Interviewer: The target is a YDG domain-containing protein from Hymenobacter, possibly just one domain of it: MAKQPATFGAVAGFQEGYEFLNRLELSASGVHRPTRAGIGARSGLGAESIVLAEGYEDDVDLGHVILYTGQGGRSSTSGQQVADQTLTGANLELARNCTTGLPVRVVRRIQQAGGHFFYRYDGLYRTTAYWQETGKSGFSIWRFKLERMPLTEGAPNSAADI

The starting design is an 86-residue minibinder: MSREEREELERAVREAYRRASRGEREAEVETPSGIFRYTLLPVNKSPDLPASARFFNLTAPGGSTYWIEALVEGDEARVRMAILLR

Predicted starting complex, target first:
Amino acid sequence: MAKQPATFGAVAGFQEGYEFLNRLELSASGVHRPTRAGIGARSGLGAESIVLAEGYEDDVDLGHVILYTGQGGRSSTSGQQVADQTLTGANLELARNCTTGLPVRVVRRIQQAGGHFFYRYDGLYRTTAYWQETGKSGFSIWRFKLERMPLTEGAPNSAADI
Amino acid sequence: MSREEREELERAVREAYRRASRGEREAEVETPSGIFRYTLLPVNKSPDLPASARFFNLTAPGGSTYWIEALVEGDEARVRMAILLR
């Protein structure tokens, strides 16, 4: 299958606040391309997007600041952190954003009543720091600090395509 | 967290900065409430953060662990953010 070009920054037609019913709809939009992975990485270029779905025990979400947990080391049986993470694959790509300054689209899974949920595009963030530390379960994790970029509501802004 | 706990946390952070600025990247800080433990995190920072930003994990005597972002200049430190991790 032909690869789509990497897309950093806003995706035309999908402004901040846009709601998606499920991961397939989200993937089709291009806002977050993977149907399952939480990091939409492009090898050698960086991460285009992340989904914050409260899947990692070490995630901290303050809205405009996120301490995002890298991928890896979760048990296929229990889902808990059971091994150290490495700065490889998607984790390495998200780290590249810290160096390059390229923005990351942030999507949040929003819990609704009745056990249902949807996904909301919450705008562009920058990876401003990353580091390794010991997580709640005692294994080494990679943390990525993401900070929300200023909102430009309703205004076209060609300079936002960094 | 109580007002007393927050004030003690902020005192511990300032002391952790003073010791970390002398190269003590991990240490214990004695306070009236007990011993805080800190680790200066070896963070890779983007140009979007101030060069003076420093990051710590700090464990209070009760076992709570905080992620701390501080801005440090000369002999001064200002806590920009304190986030309870556990």

How does it sit?

Designer: All structures and outcomes here are computed, not measured. A binder loop follows a target strand, with Asn44 and Ser46 making backbone hydrogen bonds to the target's Tyr130 and Thr128. The binder's Leu41, Val43 and Trp67 cover the target's Trp131, while its Ile83 rests on the target's Val60, Leu62 and Leu67.

Interviewer: What does Asn44Val do?

Designer: Asn44 lies against the target's Tyr130, hydrogen-bonding to its backbone through both main chain and side chain. The mutation is predicted to be tolerated, but isn't kept. Valine preserves the packing and main-chain bond, so the side-chain bond seems dispensable.

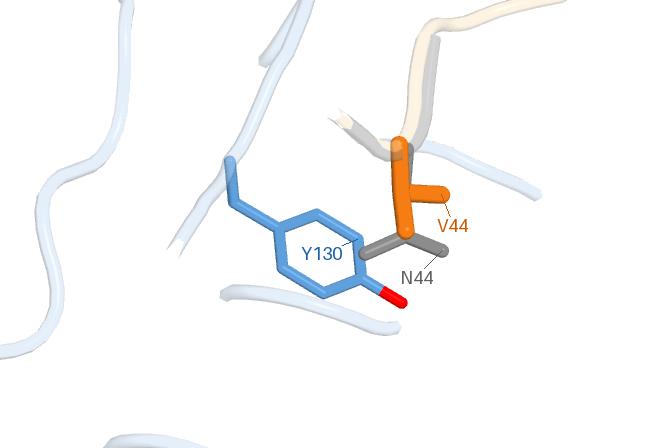
Asn44Val beside Tyr130, with the old side chain gray, the new one orange and target residues blue. The close-ups each come from a single predicted structure, whose polar contacts are dashed; some don't hold up in repeat predictions, and the text doesn't count them.

Interviewer: And Glu69Gln?

Designer: Glu69, on a binder strand, forms a salt bridge with the target's Lys145. The predicted effect is neutral, so glutamate stays. Glutamine hydrogen-bonds to the same lysine, which apparently serves about as well.

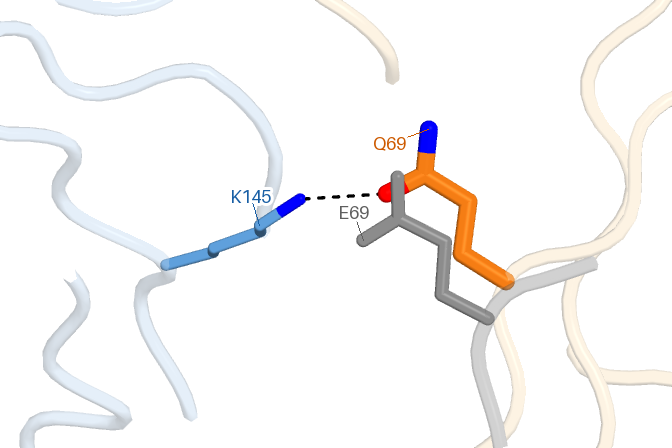
Glu69Gln with the target's Lys145.

Interviewer: What about Leu49Lys?

Designer: This loop leucine packs against the target's Thr128. The modelled interface improves, making this the best design so far. Lysine forms a salt bridge with the target's Glu147, probably outweighing its closeness to the target's positive Lys145.

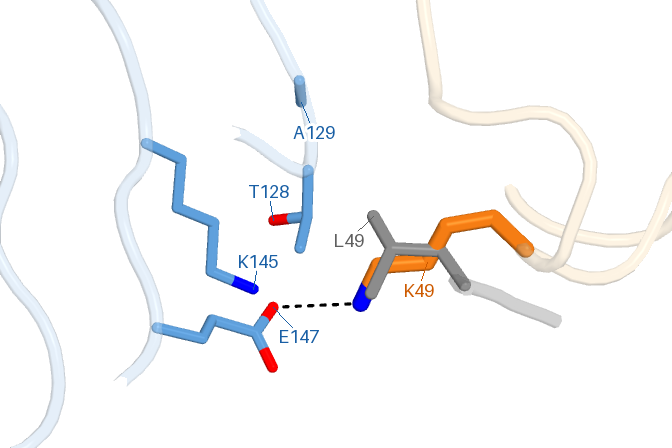
Leu49Lys with the target's Thr128, Ala129, Lys145 and Glu147.

Interviewer: How does Lys45Leu fare on top of that?

Designer: Lys45, in the same loop, only grazes the target's Cys98, Thr128 and Ala129. The predicted effect is strongly positive, and we keep it. Leucine's own contacts are just as slight and don't explain the gain. The loop may settle differently, since the binder's Pro47 now meets the target's Thr99 and its Lys49 no longer crowds Lys145.

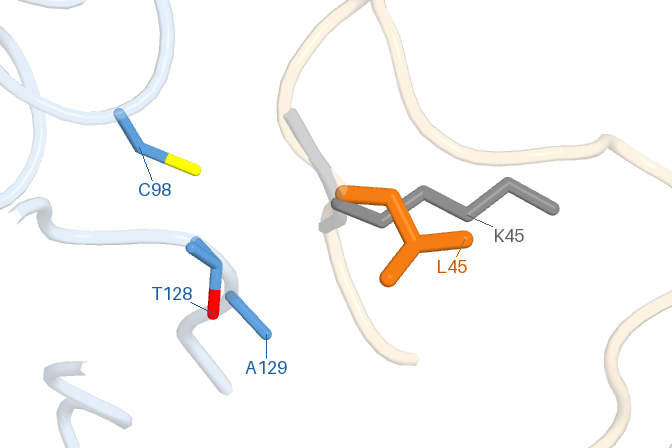
Lys45Leu near the target's Cys98, Thr128 and Ala129.

Interviewer: Suppose we combine Glu69Asp, Ala82Met and Leu85Arg.

Designer: On the binder's strands, Glu69 pairs with the target's Lys145, Ala82 has no lasting contact, and Leu85 brushes the target's Val60, Leu67, Glu133, Lys136 and Arg143. The set is expected to hurt badly and is dropped. Aspartate retains the salt bridge, while neither methionine nor arginine finds a steady partner. Arginine may be unwelcome near the target's positive residues, but no mutation is isolated.

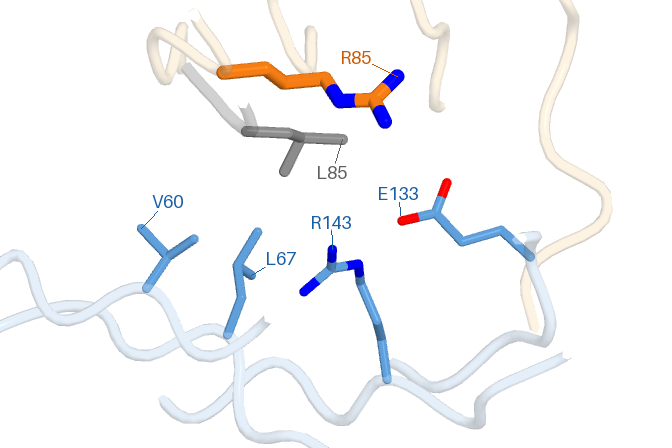
Leu85Arg near the target's Val60, Leu67, Glu133 and Arg143.

Interviewer: What about Leu45Gln, Asn57Trp and Leu84Ile?

Designer: Leu45 skims the target's Cys98, Thr128 and Ala129, the strand residue Asn57 hydrogen-bonds to its Glu133, and Leu84 grazes its Val60. This mutant is far less likely to bind, by the model, and is discarded. It has no reliable placement on the target. Replacing a small polar partner with bulky tryptophan is one possible cause.

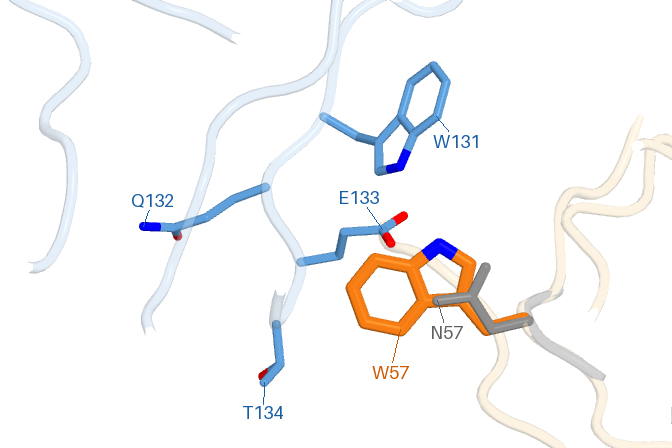
Asn57Trp, overlaid on the earlier design's pose, with the target's Trp131, Gln132, Glu133 and Thr134.

Interviewer: And Leu41Arg alone?

Designer: Leu41 sits in the loop, against the target's Trp131. The mutation is predicted to be very damaging, so leucine stays. No convincing docked arrangement emerges, suggesting that a long, charged side chain cannot replace compact hydrophobic packing on that ring.

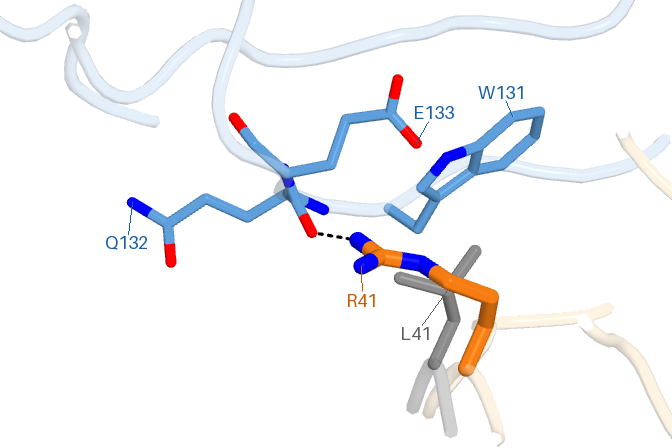
Leu41Arg with the target's Trp131, Gln132 and Glu133.

Interviewer: How about Asn44Ser, Ser46Leu and Arg80Ala together?

Designer: Asn44 bonds to the target's Tyr130, Ser46 bonds to its Thr128 and packs on its Cys98, and Arg80 lies near its Lys145. The modelled interface deteriorates sharply, and we keep none of them. The binder's position becomes uncertain. Leucine might be too large for serine's spot, though the other mutations could contribute.

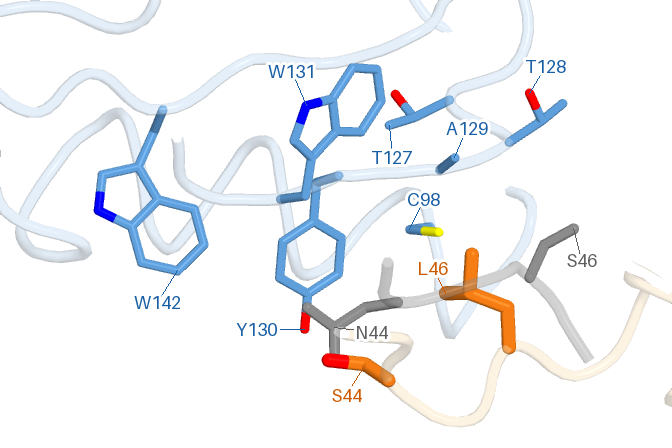
Ser46Leu and Asn44Ser, overlaid on the earlier design's pose, near the target's Cys98 and Thr127 through Trp131.

Interviewer: What happens with Met81Glu and Leu85Thr?

Designer: In the best design so far, Met81 packs against the target's Lys145, and Leu85 lightly touches the patch around its Val60 and Arg143. The pair is expected to help and is carried forward. Glu81 forms a salt bridge with Lys145, Thr85 packs on Val60, and the binder's Arg86 hydrogen-bonds to the backbone of the target's Gly135. Charge pairing is a plausible reason, but either mutation could be responsible.

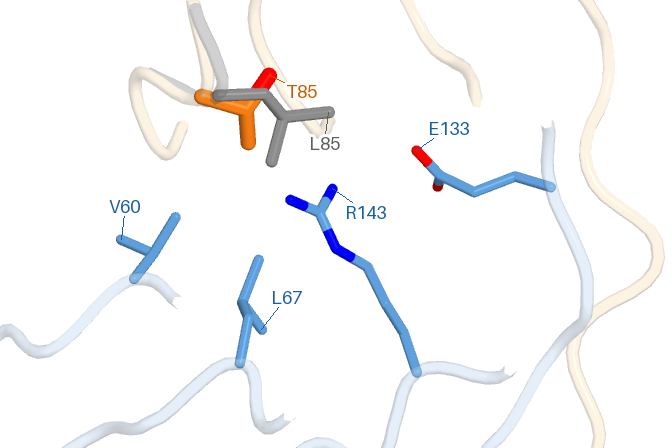
Leu85Thr with the target's Val60, Leu67, Glu133 and Arg143.

Interviewer: And Ile35Arg, Thr39Ile and Trp67Val?

Designer: Ile35 and Thr39 are strand residues without steady target contacts, whereas the binder's Trp67 lies on the target's Leu67, Trp131 and Lys145. Together they are predicted to be advantageous, giving a new best design so far. Arg35 and Ile39 still find no partner, and valine keeps the Leu67 and Trp131 contacts. The binder's Leu41 now reaches the target's Glu133, and its Phe55 the target's Ala129. A smaller side chain may let the surfaces settle together, though the credit can't be divided.

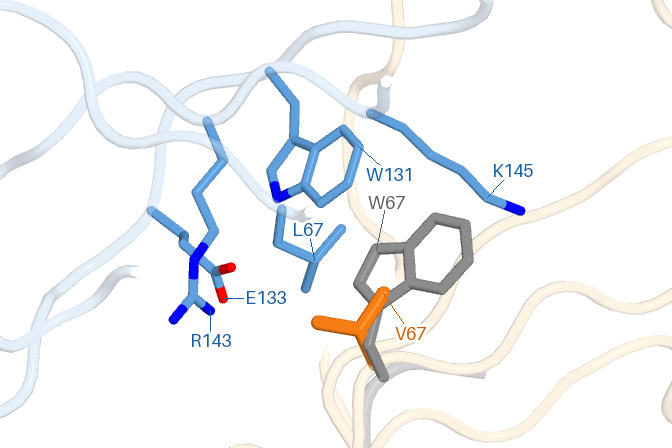
Trp67Val with the target's Leu67, Trp131, Glu133, Arg143 and Lys145.

Interviewer: What do Leu41Glu and Lys49Arg do?

Designer: Leu41 touches the target's Trp131 and Glu133, while Lys49 packs on its Thr128 and pairs with its Glu147. The predicted effect is negative, so both are rejected. Arginine reproduces lysine's contacts. Glu41 still touches Trp131 but puts negative charge beside Glu133, making it the likelier cause.

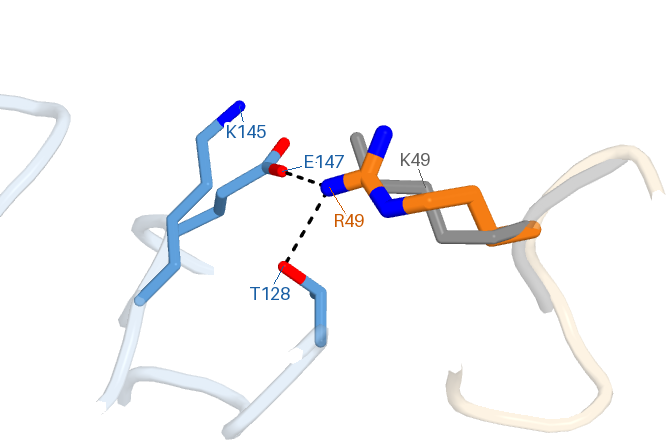
Lys49Arg with the target's Thr128, Lys145 and Glu147.

Interviewer: And Glu81Lys?

Designer: Glu81 has its salt bridge to the target's Lys145. By the model, this mutant is much less likely to bind, and glutamate remains. The bridge disappears and lysine merely brushes the target's His64 and Val65, presumably repelled by Lys145.

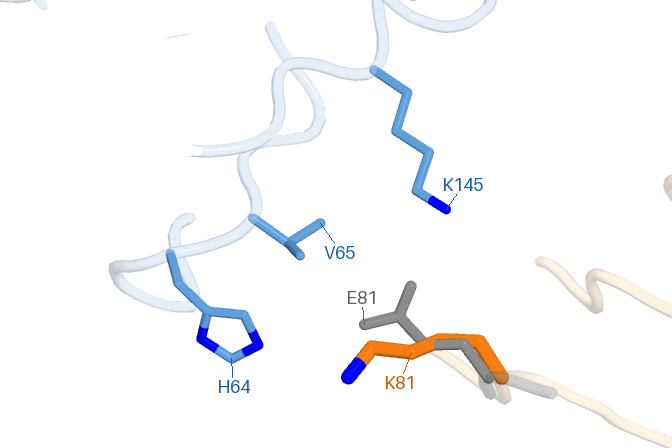
Glu81Lys with the target's His64, Val65 and Lys145.

Interviewer: What about Val67Thr?

Designer: The binder's Val67 packs on the target's Leu67 and Trp131. This is expected to hurt, so valine stays. Threonine touches the same residues, but its hydroxyl probably suits that greasy patch poorly. The binder's Leu41 also loses touch with Glu133, and its Ser46 with Cys98.

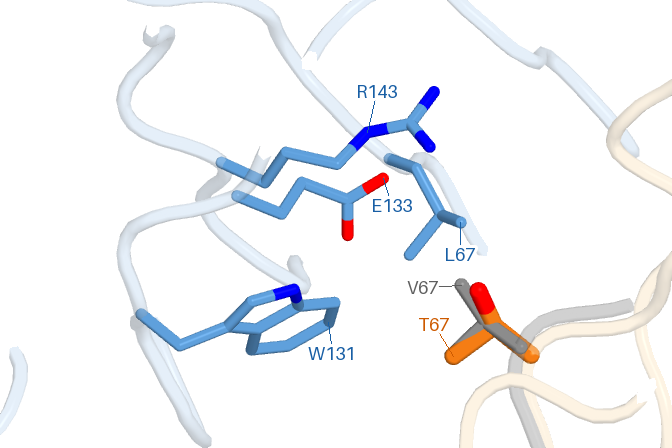
Val67Thr with the target's Leu67, Trp131, Glu133 and Arg143.

Interviewer: And Val67Met?

Designer: Starting from the same valine contacts, the modelled interface is about as good, and we retain valine. Methionine covers the target's Leu67 and Trp131 and reaches its Lys145. Nonpolar character seems to matter more here than exact shape.

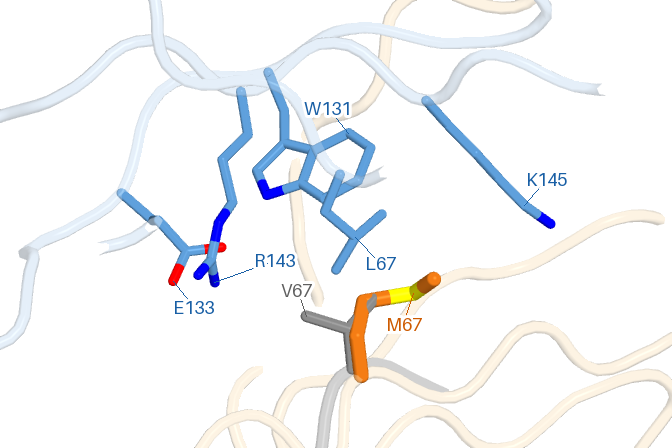
Val67Met with the target's Leu67, Trp131, Glu133, Arg143 and Lys145.

Interviewer: How do Leu41Pro and Asn57Ala fare?

Designer: Leu41 rests on the target's Trp131 and Glu133, and Asn57 hydrogen-bonds to that glutamate. The pair is predicted to be severely damaging and is dropped. No dependable pose remains. Proline may distort the loop and alanine cannot make the side-chain bond, but their effects aren't separable.

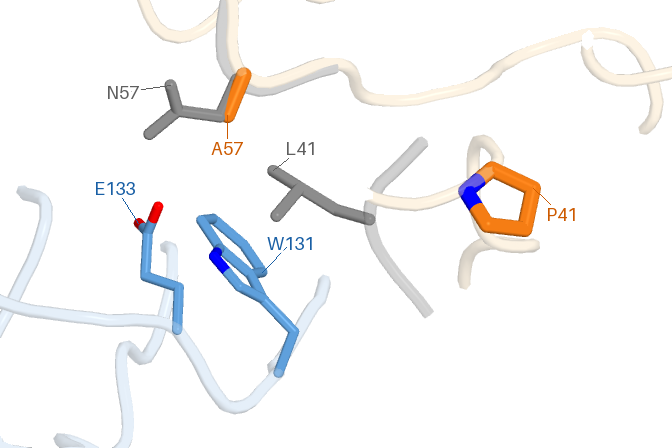
Leu41Pro and Asn57Ala, overlaid on the earlier design's pose, with the target's Trp131 and Glu133.

Interviewer: Which design is best overall?

Designer: The one carrying Ile35Arg, Thr39Ile, Lys45Leu, Leu49Lys, Trp67Val, Met81Glu and Leu85Thr. It is far more likely to bind than the start, by the model, and its predicted interface is confident.

Its sequence is: MSREEREELERAVREAYRRASRGEREAEVETPSGRFRYILLPVNLSPDKPASARFFNLTAPGGSTYVIEALVEGDEARVREAILTR

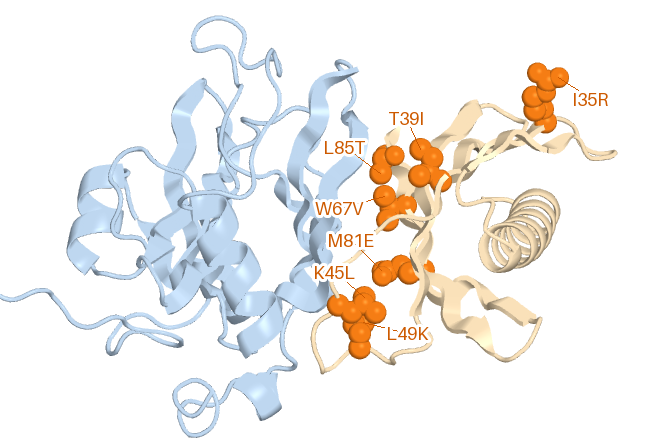
The final complex, with the target pale blue, the binder pale orange and side chains that differ from the start as orange spheres.

Interviewer: So what does this target want from a binder?

Designer: The predictions favor nonpolar cover for the target's Trp131 and Leu67, with leucine at binder position 41 and valine or methionine at 67. They also favor complementary charges: lysine at 49 for the target's Glu147, and glutamate at 81 for its Lys145, which accepts either glutamate or glutamine at 69. Leucine is preferred to lysine at 45, for unclear reasons.

The best design also retains backbone bonds from binder positions 44 and 46, Asn57 against the target's Glu133, and Ile83 on the target's hydrophobic patch. Mutants altering Ser46 or Asn57 fare poorly, though always with other mutations present. The predictions argue against charge at 41, a hydroxyl at 67 and positive charge at 81.